Designing a nanobody against Immunity protein 50

Target sequence, Immunity protein 50: MTHLNLRNVIPRCFDRREFEQMDRPAIRHGDHVELACEAVDWVDRDIFPAVVRVVFTDAQGSAWSLVDKAPIFSTDLDSTSALPRPAAVRCVVEEFRAASDAASTPLVLVSTEPDKVAAEDGTSLFLVSLDLLRPSAAR

Starting nanobody, numbered sequentially along the chain: EVQLVESGGGLVQPGRSLTLSCAASGFTFDILFMGWYRQAPGKQRELVAAISDGGTKYADSVKGRFTISRDNAKNSIYLQMNSLRPEDTALYYCAAQPFSSDDLYWGQGTQVTVSS

The predicted pose of the binder on its target:
Amino acid sequence: MTHLNLRNVIPRCFDRREFEQMDRPAIRHGDHVELACEAVDWVDRDIFPAVVRVVFTDAQGSAWSLVDKAPIFSTDLDSTSALPRPAAVRCVVEEFRAASDAASTPLVLVSTEPDKVAAEDGTSLFLVSLDLLRPSAAR
Amino acid sequence: EVQLVESGGGLVQPGRSLTLSCAASGFTFDILFMGWYRQAPGKQRELVAAISDGGTKYADSVKGRFTISRDNAKNSIYLQMNSLRPEDTALYYCAAQPFSSDDLYWGQGTQVTVSS
């Protein structure tokens, strides 16, 4: 899997060096990132914008479901779009955590608070693999 | 200060066209959707058309006649109103909902009058 690329969430400045650094942190507290997820169900197509459910799995193996208006998760998702399809949720980084063993991907604590997105139980703080993150513009 | 400024209203004959414009300024946060609402005398304010990244929605009474569009570079939306009818006479308001709030921001409105 040559493209289990941690580089997808780290801004690139020179590719030669990246071949040798899999877990170099470019991400720090306060950075705006996108958390990769999957849009899986339409929850309400009759309101505007339509409401969609997205899912992702955190670093501890727990599955999470976020339900909110579709533009929060994708710029091109409308109520007629076929699902499932890739999506993302905007987050802010709270903490970078080194992996507990050397073969593991570093973990990142992220908050979905900036866009007021939470899981159905109110959780908005998630520990996720660095592999699920990519840079985002500040919001 | 957040502002929505409508323009393009006026008096027109039935069957004619108008284009309304709404320019948004002073927003320090992303907008989830923008839209046009209208209020005729003695009636409640109603949604006419709305636009977001995910698409558009129209009131049934305007489908096929009105078209909403957006220019993200100008933070503006437009309403092309074709085949205008006397029933379209109303004060037209621009509205925006940010990602961070359930509340709508409103403009001051622009009057559209369709009359012989």

All structures and binding outcomes here are computer predictions, not measurements.

Round 1. Would the binder bind better or worse after L32P? Prediction: Far worse, apparently. Binder Leu32, in CDR1, rests against target Lys69 and Pro71, whereas the proline variant cannot be placed reliably on the target. Proline offers less reach and restricts the backbone, so it may both remove packing and distort the loop. The starting design remains the template, the best design so far, on which each new change is made and judged.

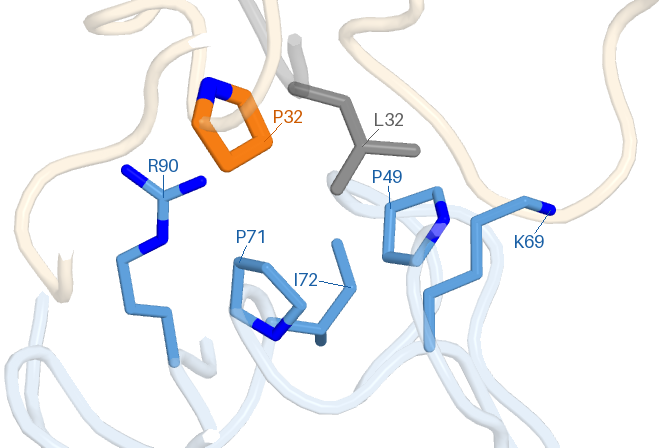
L32P with target Pro49, Lys69, Pro71, Ile72 and Arg90, showing the old side chain in gray, the new one in orange and target residues in blue. In every panel, a dashed line is a polar contact in that particular model; the text follows the consensus of the predictions, so the two can differ.

Round 2. Can S100I be regarded as beneficial for engagement of the target? Prediction: No, it is inconsequential. Binder Ser100, in CDR3, only grazes target Lys116, and isoleucine merely brushes Pro114 and Lys116. The larger hydrophobic side chain seems to find little to bury itself against. Binder Asp30 also loses its salt bridge to target Arg139, with no evident net cost. The change is not kept.

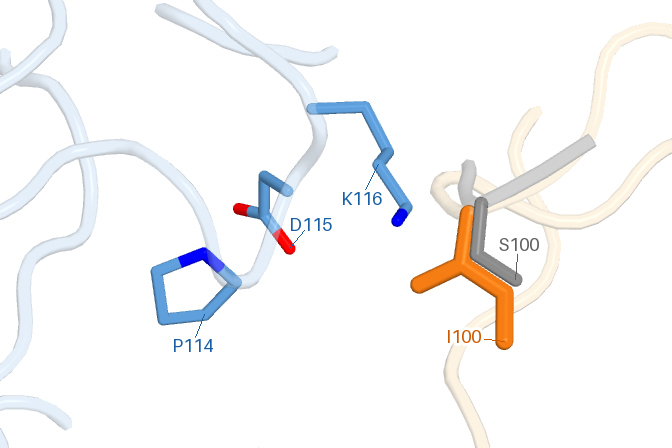
S100I with target Pro114, Asp115 and Lys116.

Round 3. Can you tell me if K57Y compromises binding? Prediction: It doesn't; it strengthens it. Binder Lys57, in CDR2, lies against target Phe48 and hydrogen-bonds to the backbone of target Asp46. Tyrosine gives up that bond but keeps the Phe48 contact, plausibly as a better partner for an aromatic ring. The pose shifts too: binder Leu47 meets Phe48 and binder Asp102 forms a salt bridge with target Lys69, while binder Asp30 and Ser52 lose their packing against target Arg139 and Phe48, respectively. K57Y enters the template.

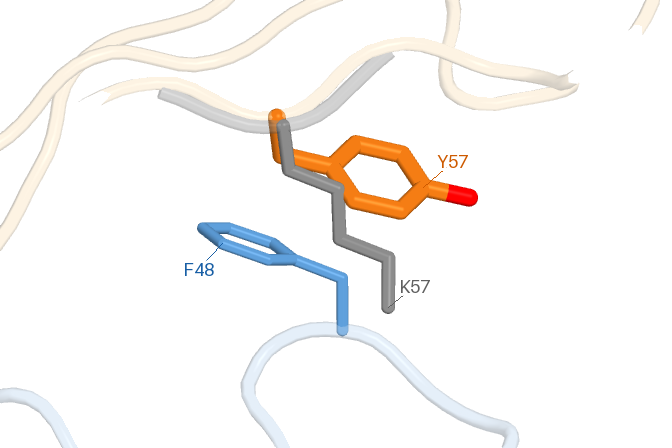
K57Y with target Phe48, the old binder laid onto the new pose.

Round 4. How does D102G change affinity for the target? Prediction: Probably lowers it. Binder Asp102, in CDR3, pairs with the positive charge of target Lys69, while glycine only skims target Lys116. The binder moves, bringing its Ser100 and Ser101 onto target Asp115 and Asp68. These gains apparently cannot offset the losses: the salt bridge, binder Leu32's contact with Lys69, and the hold of binder Asp53 and Gly54 on target Thr75.

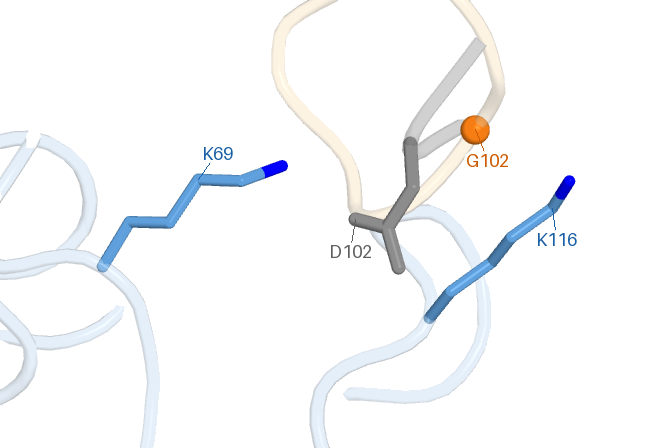
D102G with target Lys69 and Lys116.

Round 5. Would the binder bind better or worse after G54D? Prediction: Worse, it seems. Binder Gly54, in CDR2, makes a backbone-to-backbone hydrogen bond with target Thr75. Aspartate still touches Thr75, but the bond disappears and the pose shifts. Having no side chain may be what lets glycine bring the backbones together.

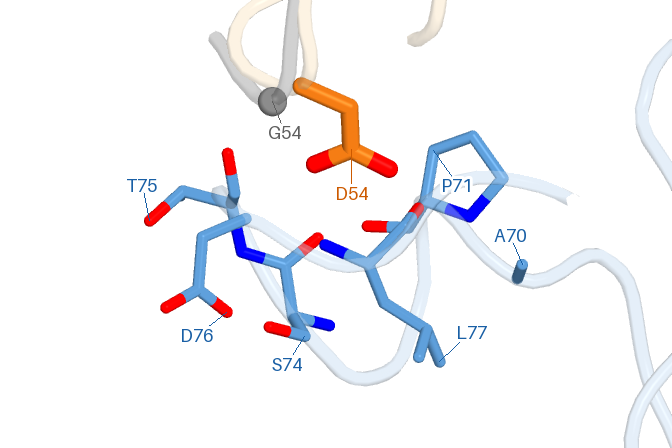
G54D with target Ala70, Pro71 and Ser74 through Leu77.

Round 6. Can D102W be regarded as beneficial for engagement of the target? Prediction: No, it is detrimental. Tryptophan at binder position 102 spreads over target Val51, Asp68 and Lys69, but cannot make aspartate's salt bridge to Lys69. The binder shifts, and its Asp53 and Gly54 again lose their packing and hydrogen bond with target Thr75. Since both glycine and tryptophan fall short, charge pairing probably matters more here than contact area.

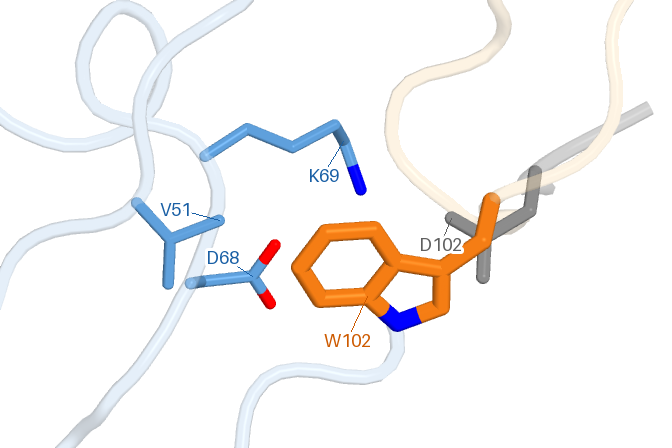
D102W with target Val51, Asp68 and Lys69.

Round 7. Does Q97E compromise binding? Prediction: Yes, binding is compromised. Binder Gln97, in CDR3, sits against target Lys69. Glutamate retains that contact and adds a salt bridge in a shifted pose, so the contacts alone do not explain the decline. Possibly, stripping water from another acid costs more than it returns when binder Asp102 already pairs with this lysine.

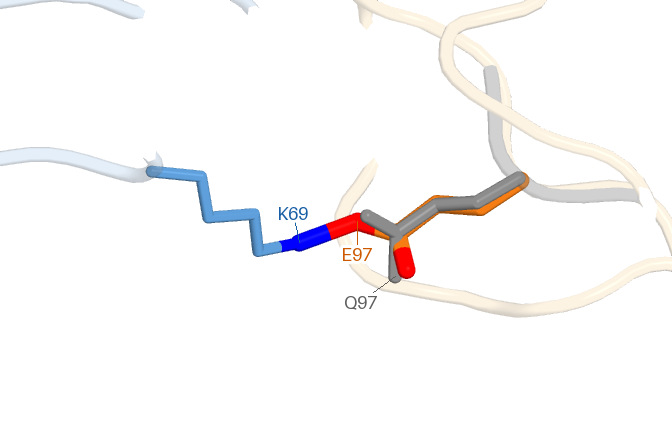
Q97E with target Lys69.

Round 8. How does D30Y change affinity for the target? Prediction: Probably lowers it sharply. Binder Asp30, in CDR1, forms a salt bridge with target Arg90, and with tyrosine no dependable bound arrangement emerges. The lost negative charge, the bulk of the ring, or both could be responsible.

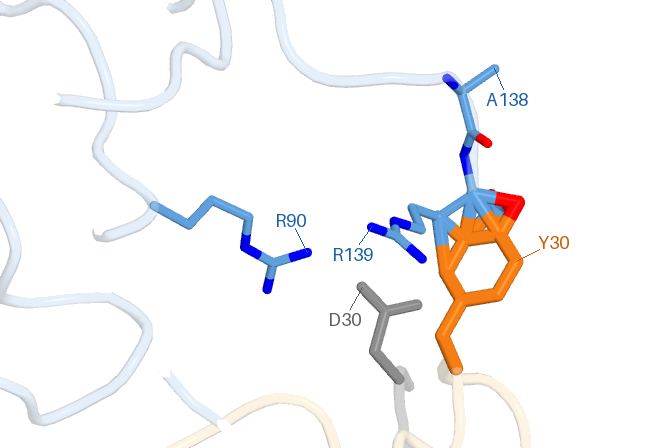
D30Y with target Arg90, Ala138 and Arg139.

Round 9. Would the binder bind better or worse after Y57I? Prediction: Much worse, apparently. Tyrosine and isoleucine at binder position 57 both contact target Phe48, so no lost partner accounts for the drop. A reasonable inference is that hydrophobicity is not enough: short, branched isoleucine may cover the ring less well than a flat tyrosine or a long, flexible lysine.

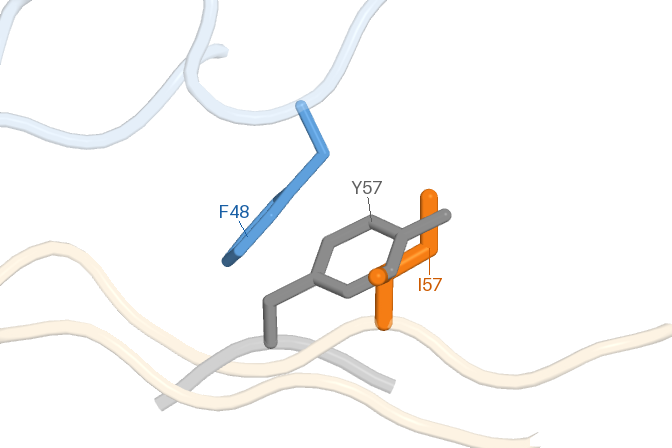
Y57I with target Phe48.

Round 10. Can D30W+G54S+F99K be regarded as beneficial for engagement of the target? Prediction: No, it is highly detrimental. In the template, binder Asp30 pairs with target Arg90, binder Gly54 bonds to target Thr75, and binder Phe99, in CDR3, lies against target Ile72, Arg90 and Asp115. The variant has no trustworthy pose. Lysine might be repelled by Arg90 and tryptophan might be too large, but the blame cannot be assigned to any single change.

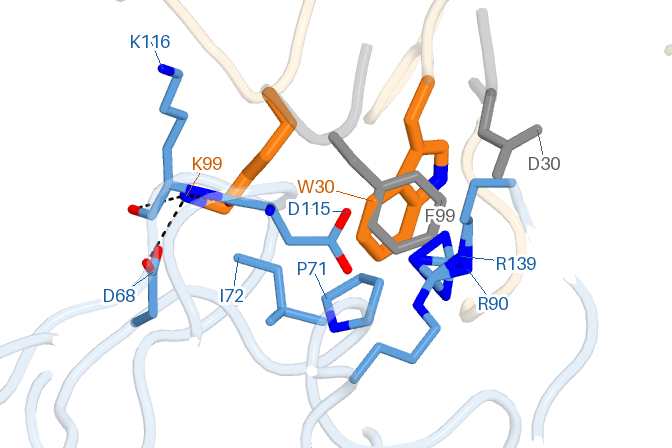
F99K and D30W with target residues including Ile72, Arg90, Asp115 and Arg139.

Round 11. Can you tell me if S100G compromises binding? Prediction: Yes, it weakens it. Binder Ser100 lightly touches target Pro114, Asp115 and Lys116, and glycine still grazes Asp115 and Lys116. Farther away, binder Asp30 gains packing against target Arg139, but binder Leu32 leaves target Lys69 and binder Gly54 loses its bond to target Thr75. Glycine may loosen CDR3 enough to affect the wider interface.

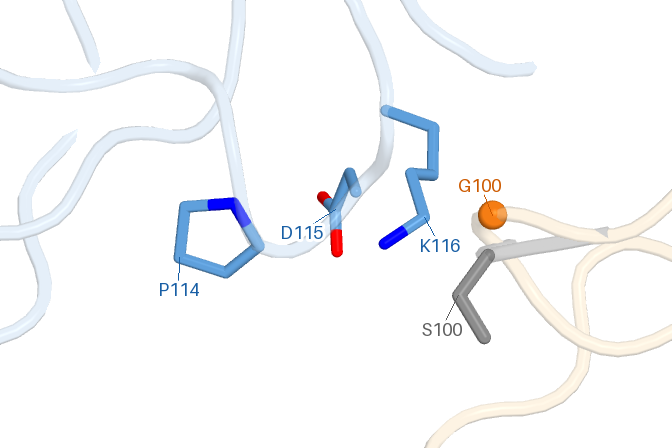
S100G with target Pro114, Asp115 and Lys116.

Round 12. How does F33W change affinity for the target? Prediction: Probably raises it. Binder Phe33, in CDR1, rests on target Phe48 and Pro49, and tryptophan keeps the same partners. Its broader ring system presumably covers this hydrophobic patch more fully. F33W joins K57Y in the template.

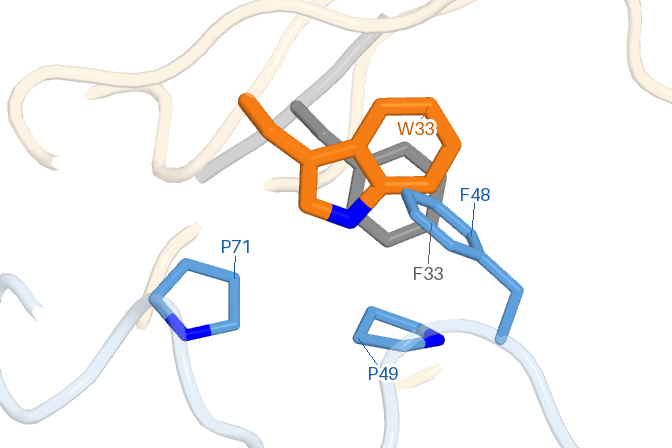
F33W with target Phe48, Pro49 and Pro71.

Round 13. Would the binder, now carrying Trp33, bind better or worse after S100G? Prediction: Worse, apparently. Binder residue 100 makes a backbone hydrogen bond to target Lys116 as either serine or glycine, and binder Ser52 even gains contact with target Pro71. The contacts leave the result unexplained, although added loop flexibility would fit both this round and round 11.

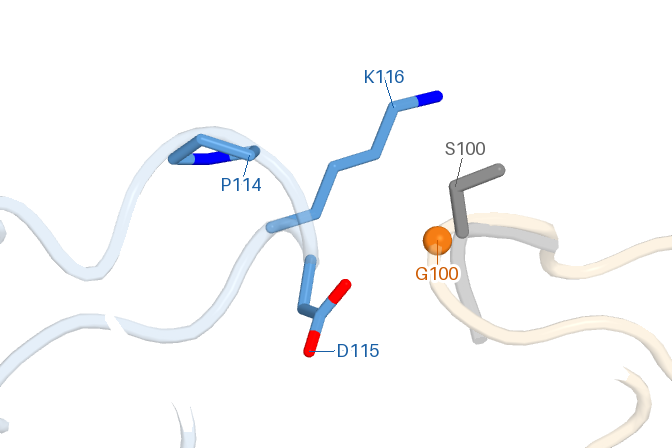
S100G with target Pro114, Asp115 and Lys116.

Round 14. Can S52T be regarded as beneficial for engagement of the target? Prediction: No, it makes little difference. Binder Ser52, in CDR2, touches target Leu77, whereas threonine, with its extra methyl group, touches target Pro71. Swapping these nonpolar neighbours looks like an even trade, and the template keeps serine.

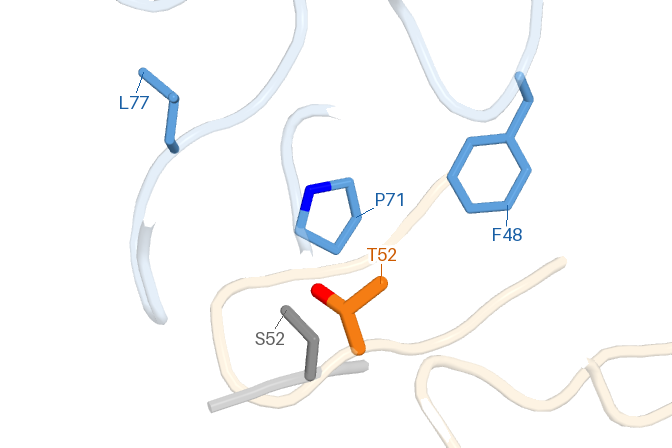
S52T with target Phe48, Pro71 and Leu77.

Round 15. Does D53Q+Y57I+D102E compromise binding? Prediction: Yes, severely. In the template, binder Asp53 and Asp102 form salt bridges with target Arg139 and Lys69, respectively, and binder Tyr57 leans on target Phe48 and Leu77. The variant yields no convincing complex. Y57I is a likely contributor, given round 9, but the effects of neutralizing position 53 and lengthening the acid at 102 cannot be separated out.

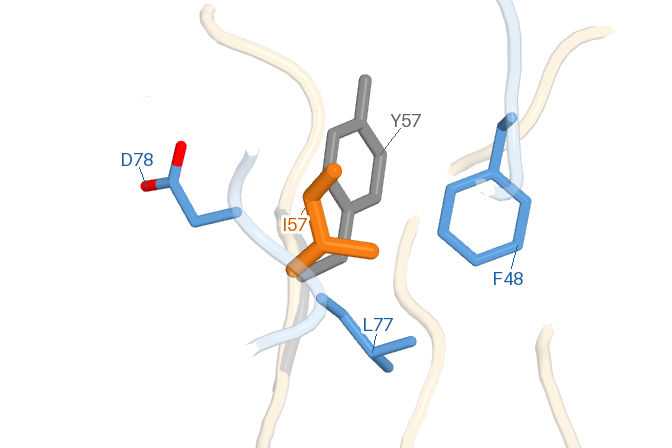
Y57I with target Phe48, Leu77 and Asp78, the variant laid onto the earlier design's pose.

Round 16. How does D30Y change the current template's affinity for the target? Prediction: Probably lowers it greatly. Binder Asp30 now nestles against target Arg90 and Arg139, with a salt bridge to Arg90. As in round 8, the tyrosine variant cannot be positioned with confidence, which suggests that a small acid suits these arginines better than a large ring.

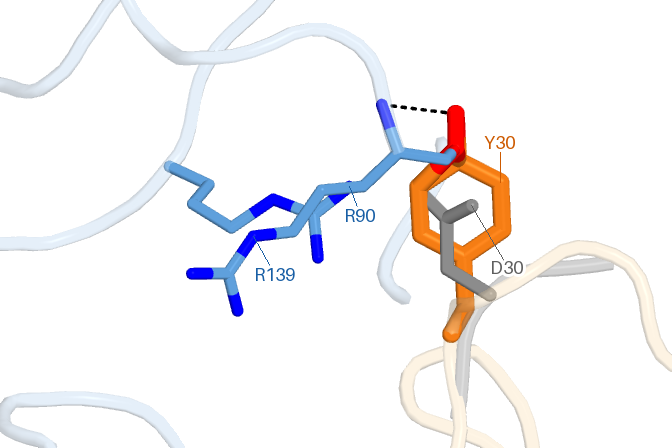
D30Y with target Arg90 and Arg139.

Round 17. Would the binder bind better or worse after F29S+L32M+S100G? Prediction: Better. In CDR1, binder Phe29 has no consistent target contact, while serine just reaches target Arg139. Binder Met32 keeps leucine's contacts with target Lys69, Pro71 and Ile72. Binder Gly100 exchanges serine's backbone hydrogen bond to target Lys116 for light contact with Pro114, Asp115 and Lys116. As the pose shifts, binder Gln97 hydrogen-bonds to Lys69 instead of packing against it, and binder Phe99 gains Pro71. Binder Asp30 loses its salt bridge to target Arg90, and binder Leu47 leaves target Phe48. Flexible methionine may allow a snugger fit, but no individual change can be credited, and S100G alone is unfavorable in earlier rounds. All three changes are kept.

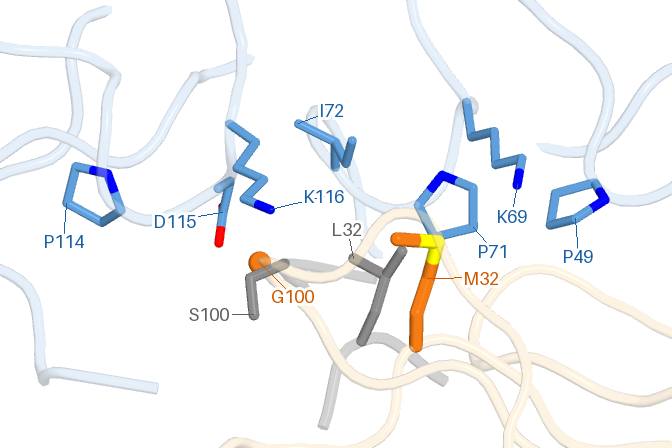
L32M and S100G with target Pro49, Lys69, Pro71, Ile72, Pro114, Asp115 and Lys116.

The best design overall is F29S+L32M+F33W+K57Y+S100G. It has a confidently modelled interface and is predicted to bind far better than the starting nanobody.

Final sequence: EVQLVESGGGLVQPGRSLTLSCAASGFTSDIMWMGWYRQAPGKQRELVAAISDGGTYYADSVKGRFTISRDNAKNSIYLQMNSLRPEDTALYYCAAQPFGSDDLYWGQGTQVTVSS

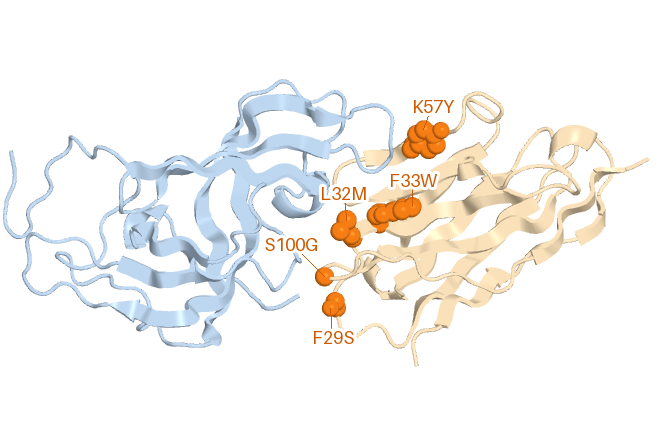
The final complex, with the target in pale blue, the binder in pale orange and side chains that differ from the start as orange spheres.

Against this target, the predictions favor aromatic side chains around target Phe48. Binder Trp33 covers Phe48 and Pro49, while binder Tyr57 and Ala50 also meet Phe48. Target Pro71 and Ile72, in a helix, take hydrophobic partners: methionine or leucine at binder position 32, and phenylalanine at 99.

Among polar contacts, the predictions favor glycine at binder position 54 for its backbone bond to target Thr75, with binder Asp53 packed alongside. Near target Lys69, they prefer neutral glutamine at binder position 97 and aspartate at 102. They also favor aspartate at binder position 30, beside target Arg139. Neither Asp30 nor Asp102 retains a salt bridge in the final model, so those particular bridges do not appear essential.

The binder changes to avoid, as modelled, are proline at 32, a bulky aromatic at 30, isoleucine at 57, aspartate at 54, glutamate at 97, and glycine or tryptophan at 102. Threonine at 52 and isoleucine at 100 are tolerated without benefit, and glycine at 100 is supported only together with Ser29 and Met32.